# Designing a minibinder against transcription elongation factor GreAB

The target, GreAB from a Syntrophomonadaceae bacterium: MGKTKLSFPVLEKLQTHLACIEEEKCQLMDRIFPHISQERADFENELENYVDQLSRFIKSAKKSETQVDSVPFVVIGSEVTVLDLKRKKPLTFKLVGPCDDSKSGCISCMSPVGRSLVLRKVDEAVSVEVPAGLFQYRVQAINM

The starting binder: SRRAARRAAAEREFRALYERHVAEMRARGADLDDPEDFLRALLNFLPELEGRSPEVLEVAARVYRRVYGLD

In silico complex, binder last:
Amino acid sequence: MGKTKLSFPVLEKLQTHLACIEEEKCQLMDRIFPHISQERADFENELENYVDQLSRFIKSAKKSETQVDSVPFVVIGSEVTVLDLKRKKPLTFKLVGPCDDSKSGCISCMSPVGRSLVLRKVDEAVSVEVPAGLFQYRVQAINM
Amino acid sequence: SRRAARRAAAEREFRALYERHVAEMRARGADLDDPEDFLRALLNFLPELEGRSPEVLEVAARVYRRVYGLD
Repeated sequence: MGKTKLSFPVLEKLQTHLACIEEEKCQLMDRIFPHISQERADFENELENYVDQLSRFIKSAKKSETQVDSVPFVVIGSEVTVLDLKRKKPLTFKLVGPCDDSKSGCISCMSPVGRSLVLRKVDEAVSVEVPAGLFQYRVQAINM
Repeated sequence: SRRAARRAAAEREFRALYERHVAEMRARGADLDDPEDFLRALLNFLPELEGRSPEVLEVAARVYRRVYGLD
């Protein structure tokens, strides 16, 4: 729990990701939400919470040369497997950042599904309102 | 009738949004004959539906129900 082990490449990747977010926060906010709004405020709060949680995790993690990487919650840039509870089938995708071009196999962290999954842990379920009803997903795996 | 005209307009609006989204996904390398790529494209499509009329959302609901086998 407090002794998560990470390989050096993954730890460095997370540190770089965090540094980039902190350096580019204002430009990112202005690009996505150019005007003062409740949506901008909500996004800023979510981003600050994400930075906080990731920073705390990085500070608590132990370096390991031989351990399989274990990331306890969904981070942007990770590969996520969810159980789609409506279809009763798994779906795997890479979660990508707000300004990243979505490629084959990706879900944007700004999409309703992607946004709901940020910081979720394995076995947590999220619900997403779509025109056809309420779709539910349970996190099965998180890979870096 | 006016209802029929609204439904036809909603079908055209949804189709335009959907075809543009599909074209973007294919340009980015998606294989929409692959069921999982198709599903991911539909999930990434949801933001395009924000603020659309109830008629457009009903068209969308029929598409999502069909994909999920709920109809």

The site combines target strands bearing Leu91, Ile107, Val130 and Phe135, a helix bearing Pro112 and Val113, and loops bearing Arg87, Ser104 and Pro131. The binder meets it mainly with its second and third helices. The binder ends at residue 71, so every higher number here belongs to the target.

All structures and binding outcomes are computed, and none has been measured. Each variant is made from and compared with the current lead, initially the starting binder.

## Methionine in place of Glu36

What follows from a neutral side chain at this helix 2 position? The variant is predicted to bind far more weakly. Glu36 lies against the target's Leu91, whereas with methionine no reliable complex emerges. Methionine could also pack against a leucine, so the lost charge may be what matters.

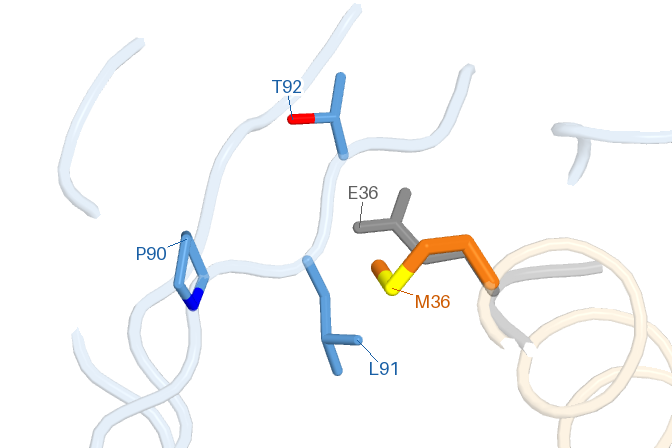
Methionine in place of Glu36 near Pro90, Leu91 and Thr92, with the old side chain gray, the new one orange and target residues blue. Dashes in these pictures mark polar contacts in a single prediction; the text follows the consensus of the predictions, so the two can differ.

## Phenylalanine in place of Leu46

How does an aromatic ring fare further along helix 2? Predicted binding is weaker. Leu46 rests on the target's Pro112 and Val130; the ring keeps Pro112 but trades Val130 for Ala132 and Phe135. The binder's Tyr64 gains Ala132 while Arg40 loses Ile107, suggesting that the extra bulk shifts the fit.

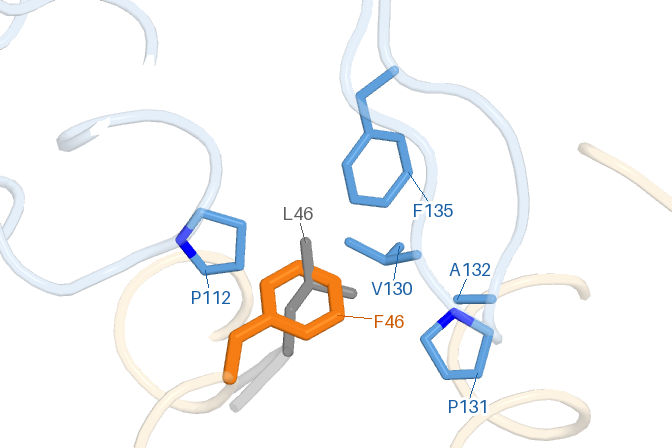
Phenylalanine in place of Leu46, with Pro112, Val130, Ala132 and Phe135.

## Methionine in place of Arg40

What if this long helix 2 side chain loses its charge? Predicted binding is about the same, so the lead stays. Methionine keeps arginine's packing on the target's Leu91, Gly105 and Ile107, but drops its hydrogen bond to the Thr92 backbone, and Glu36 leaves Leu91. Arginine's nonpolar stem seems to be its useful part.

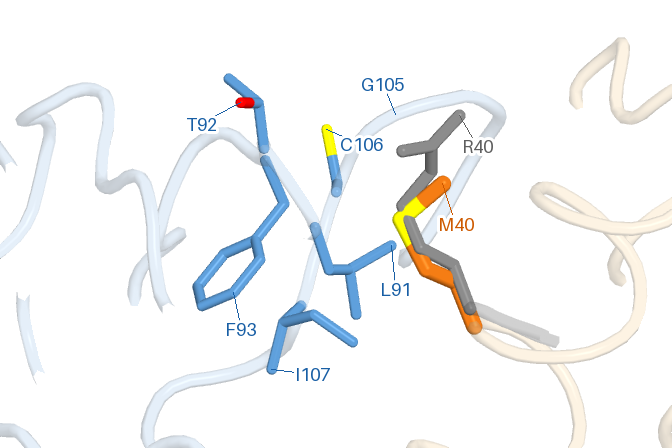
Methionine in place of Arg40, with Leu91, Thr92, Gly105 and Ile107.

## Glutamate in place of Asp37, phenylalanine in place of Tyr64

What comes of a longer acid in helix 2 and one less hydroxyl in helix 3? The pair is predicted to bind more weakly. Glu37 keeps aspartate's hydrogen bond to the target's Ser104, packs against it and bonds to the Gly105 backbone. The ring at 64 moves from Phe135 to Val130, Pro131 and Ala132. These added contacts do not explain the decline, and neither mutation can be blamed alone.

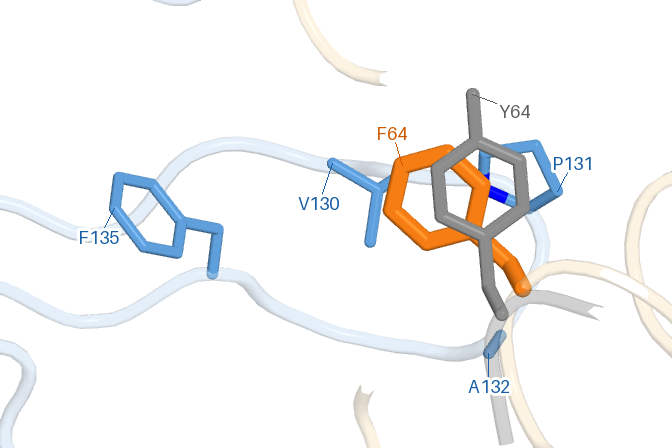
Phenylalanine in place of Tyr64, with Val130, Pro131, Ala132 and Phe135.

## Histidine in place of Asn44

How does a polar ring compare with an amide in mid-helix 2? The variant is expected to bind much more weakly, and its placement is uncertain. Asn44 hydrogen-bonds to the target backbone at Cys106 and Ser108 and touches Ile107. Backbone partners demand precise geometry, which histidine probably cannot reproduce.

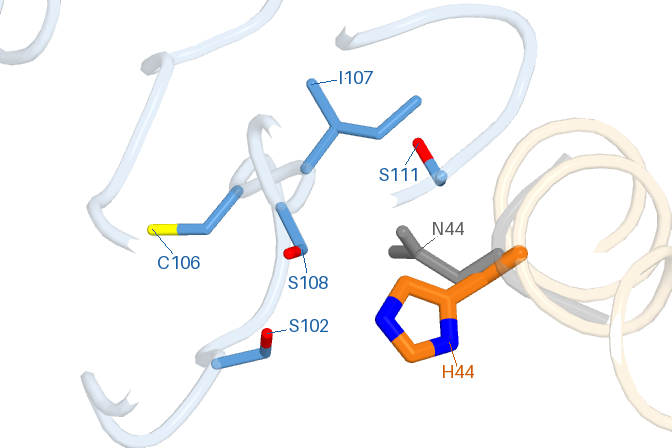
Histidine in place of Asn44, with Cys106, Ile107 and Ser108.

## Valine in place of Ala60

What does a branched side chain do here in helix 3? Predicted binding becomes far weaker. Ala60 sits against the target's Pro131, while the valine variant finds no convincing docked position. There may be room for little more than a methyl group.

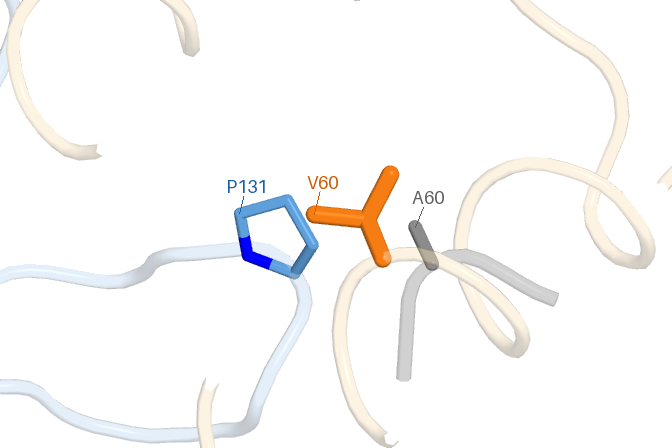
Valine in place of Ala60, beside Pro131.

## Glutamine in place of Leu39

What happens when this helix 2 leucine turns polar? Predicted binding hardly changes, and the mutation is not kept. Glutamine lies against the target's Arg87 and Leu91, as leucine does. The binder's Tyr68 loses its hydrogen bonds to Asp84 and Tyr137 and its contact with Lys86, so these appear dispensable.

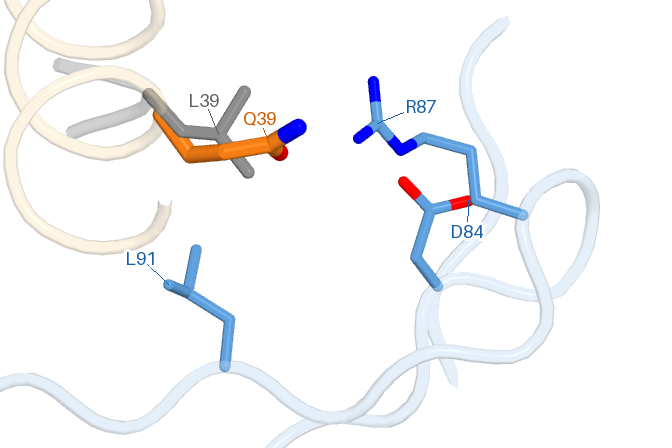
Glutamine in place of Leu39, with Asp84, Arg87 and Leu91.

## Glutamine in place of Asp37

How does an amide compare with this helix 2 acid? The variant is predicted to bind far more weakly. Asp37 hydrogen-bonds to the target's Ser104; glutamine yields no dependable model of the complex. It is both longer and uncharged, and since the earlier glutamate variant still docks, charge may be the larger factor.

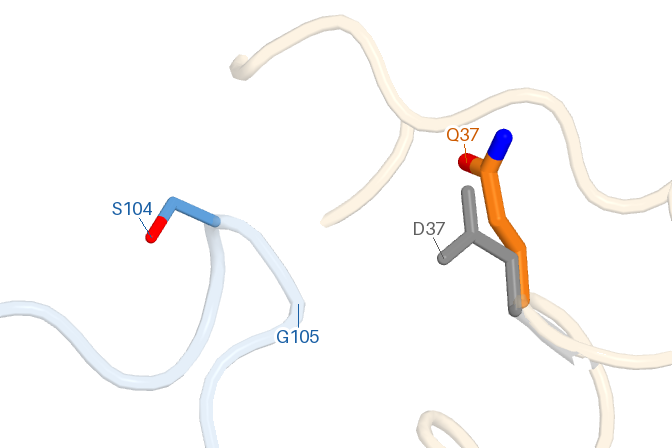
Glutamine in place of Asp37, with Ser104 and Gly105.

## Valine in place of Glu36, phenylalanine in place of Ala61

What results from hydrophobic replacements in helices 2 and 3 together? Much weaker binding is predicted, with no trustworthy arrangement of the two proteins. In the lead, Glu36 touches the target's Leu91 and Ala61 touches Pro131. Losing the acid or crowding the proline could each be responsible.

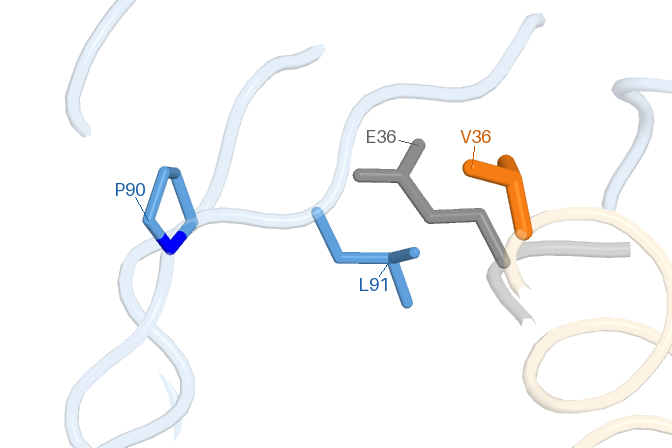
Valine in place of Glu36 near Pro90 and Leu91, with the variant laid onto the lead's pose.

## Histidine in place of Arg28, tyrosine in place of Leu43

How do new rings in helices 1 and 2 fare? This variant is predicted to bind more weakly. Position 28 switches from the target's Ser102 to Lys103. Tyr43 keeps leucine's contacts with Ile107 and Val113 and adds Leu91 and Phe135, while Tyr68 loses Asp84 and Lys86. The larger ring may strain the fit, but its effect cannot be separated from histidine's.

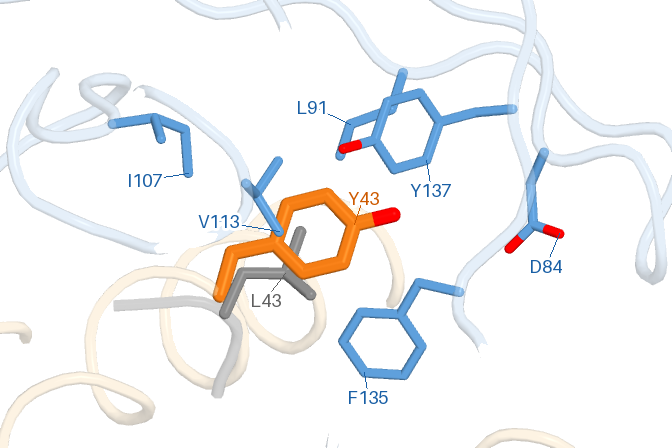
Tyrosine in place of Leu43, with Leu91, Ile107, Val113 and Phe135.

## Isoleucine in place of Ala60, leucine in place of Ala61

What if both neighboring helix 3 alanines grow? Predicted binding is far weaker. Both alanines rest on the target's Pro131, and the enlarged pair cannot be docked with confidence. As with valine at 60, crowding is a plausible cause.

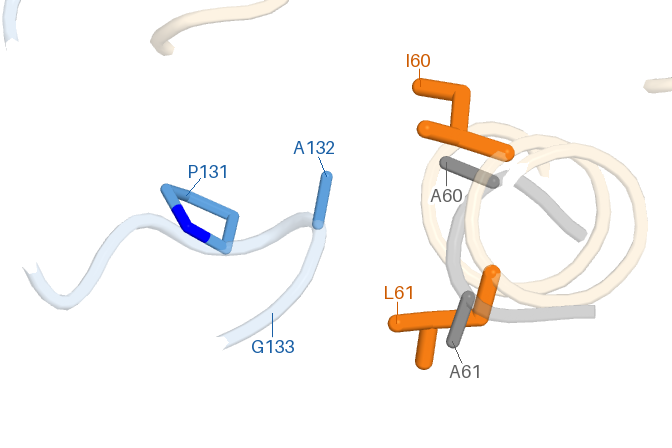
Isoleucine in place of Ala60 and leucine in place of Ala61, with Pro131, Ala132 and Gly133.

## Glutamate in place of Leu39

What does a negative charge do at this helix 2 position? The variant is predicted to bind more tightly and becomes the current lead. Where leucine only packs against the target's Arg87, glutamate forms a salt bridge, and it still touches Leu91. It also comes near the like-charged Asp84, and Tyr68 loses Asp84, Lys86 and Tyr137. Similarly shaped glutamine gives no gain, which points to charge as the cause.

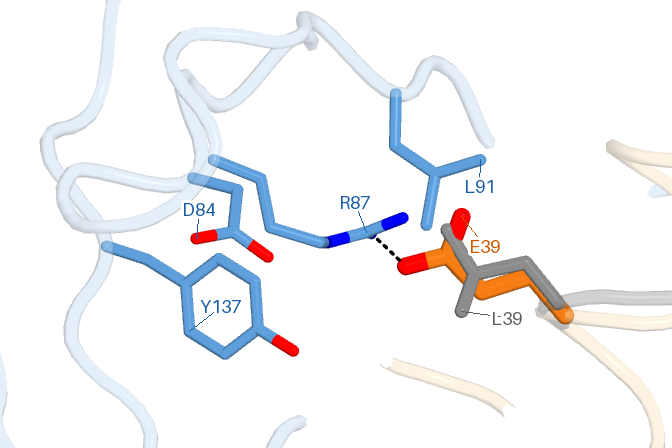
Glutamate in place of Leu39, with Asp84, Arg87 and Leu91.

## Glutamate in place of Ala23

What does an added acid do in helix 1? Predicted binding is essentially unchanged, and the lead stands. Neither residue makes lasting contact with the target, so the charge probably has no partner.

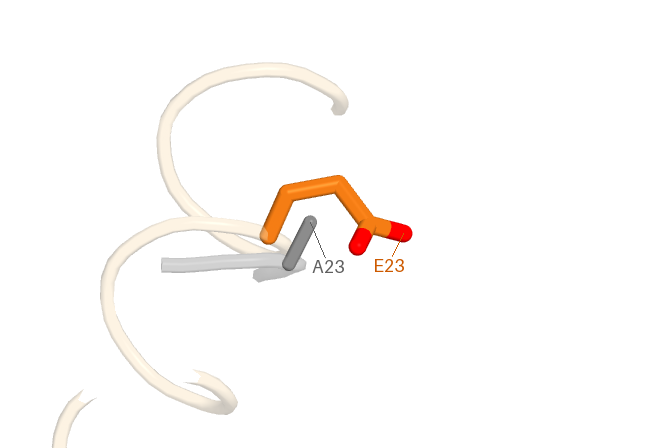
Glutamate in place of Ala23, with no target residue close enough to draw.

## Valine in place of Ala61

How does a modest enlargement of this helix 3 residue fare alone? The variant is predicted to bind much more weakly. Valine touches the target's Pro131 as alanine does, and Arg28 even gains a salt bridge with Asp101. The contacts do not explain the loss, though crowding or valine's poor helix-forming tendency might.

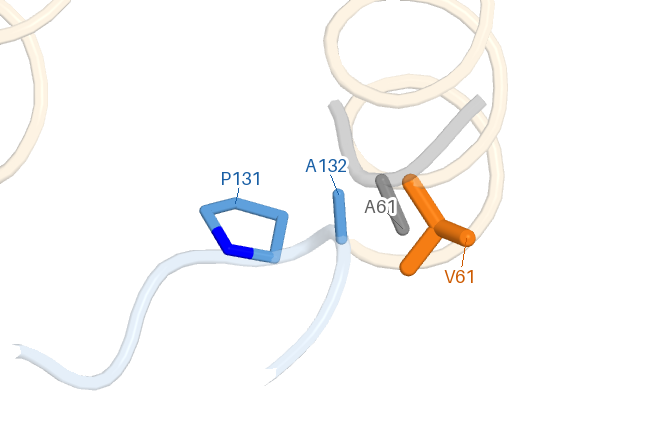
Valine in place of Ala61, with Pro131 and Ala132.

## Leucine in place of Phe38, phenylalanine in place of Tyr68

What comes of trimming an aromatic residue in each of helices 2 and 3? Tighter binding is predicted, and both mutations join the current lead. Position 38 has no stable target contact before or after. The ring at 68 stays on the target's Phe135 but leaves Arg87 in this model. The binder's Leu70 gains Phe135, Tyr64 moves from Phe135 to Pro131, and Glu39 draws away from Asp84 and Leu91. Repacking or reduced repulsion may help, but neither mutation can be credited alone.

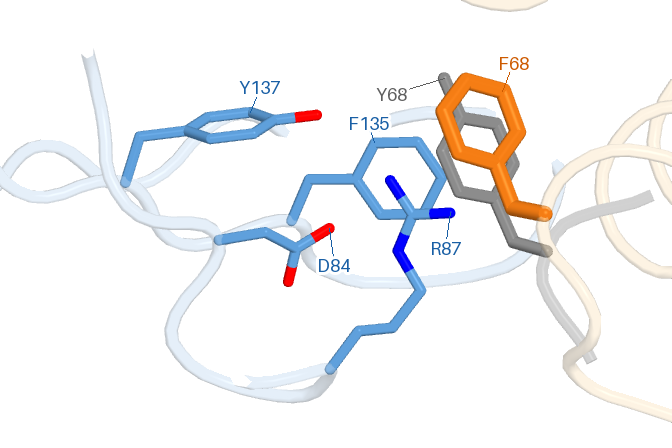
Phenylalanine in place of Tyr68, with Asp84, Arg87, Phe135 and Tyr137.

## Aspartate in place of Glu36

What happens when this helix 2 acid is shortened? The variant is predicted to bind more tightly and takes over as the current lead. Aspartate keeps glutamate's contact with the target's Leu91 and adds a salt bridge with Lys89, while Arg28 gains a hydrogen bond to Ser102. The shorter side chain apparently positions the charge better.

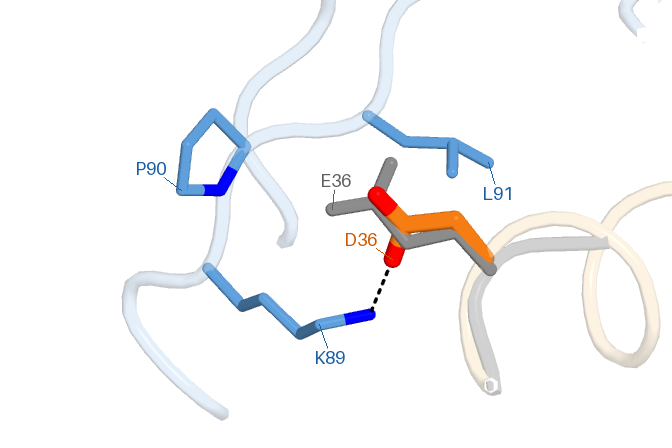
Aspartate in place of Glu36, with Lys89, Pro90 and Leu91.

## Valine in place of Leu57

How does a shorter hydrophobic residue fare here in helix 3? Predicted binding stays about level, so the mutation is left out. Leucine only grazes the target's Pro131 and valine packs against it, but Leu43 loses Phe135. These small changes may cancel.

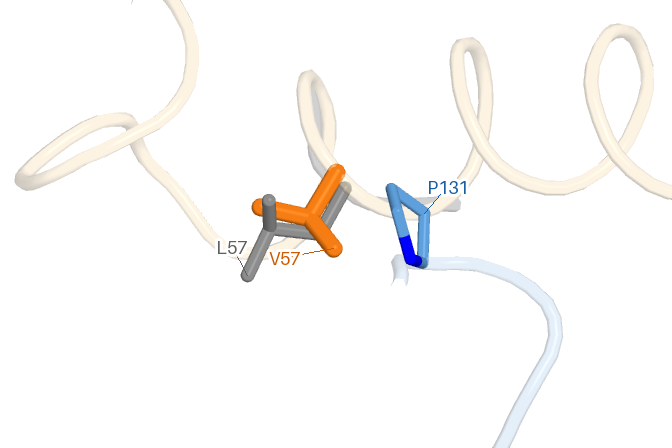
Valine in place of Leu57, beside Pro131.

## Asparagine in place of Asp36, serine in place of Leu43

What follows from two neutral polar replacements in helix 2? Far weaker binding is predicted. Asn36 loses the salt bridge and only brushes the target's Lys89 and Leu91. Ser43 scarcely reaches Ile107, Val113 and Phe135, which leucine covers. Arg40 also loses Leu91 and Ile107, and Phe68 loses Arg87, a contact it makes in the current lead. Both the missing charge and the missing hydrophobic bulk could contribute.

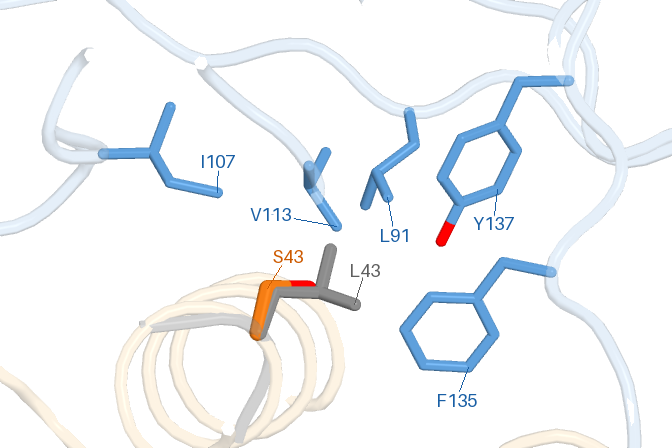
Serine in place of Leu43, with Leu91, Ile107, Val113 and Phe135.

## The final design

The best design overall carries aspartate in place of Glu36, leucine in place of Phe38, glutamate in place of Leu39 and phenylalanine in place of Tyr68. It is predicted to bind far more tightly than the starting binder, with a confidently modelled interface.

Its sequence: SRRAARRAAAEREFRALYERHVAEMRARGADLDDPDDLERALLNFLPELEGRSPEVLEVAARVYRRVFGLD

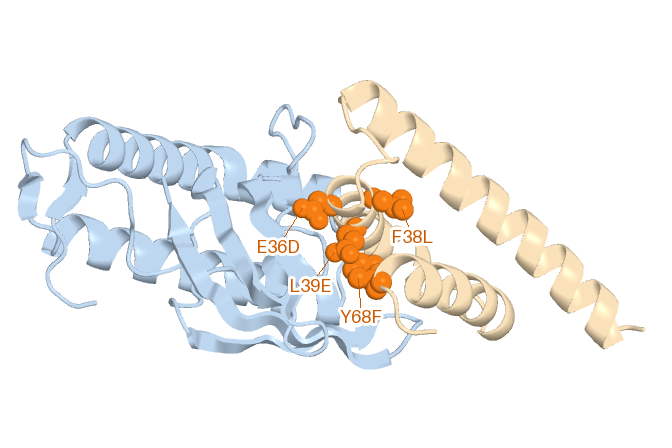
The whole final complex, with the target pale blue, the binder pale orange and side chains that differ from the start as orange spheres.

## What this target wants from a binder

The predictions favor acids facing the target's basic residues: Asp36 pairs with Lys89, and Glu39 with both Arg87 and Lys89. They also favor keeping Asp37, which starts out beside Ser104, and Asn44, whose amide bonds to the target backbone.

For packing, they favor leucines at 43 and 46 over the target's Ile107, Pro112, Val113, Val130 and Phe135, with Pro47 against Ser111 and Pro112. Position 40 takes a long side chain, charged or not. Around Pro131, alanines suit 60 and 61, alongside Leu49 and Tyr64. Phe68 and Leu70 cover Phe135, though the support for Phe68 comes only together with Leu38.

The predictions argue against neutral residues at 36 or 37, histidine at 44, an aromatic ring at 46 and larger side chains at 60 or 61. Paired mutations also suggest caution with tyrosine or serine at 43. Throughout, matched charge and size appear to matter more than extra contacts.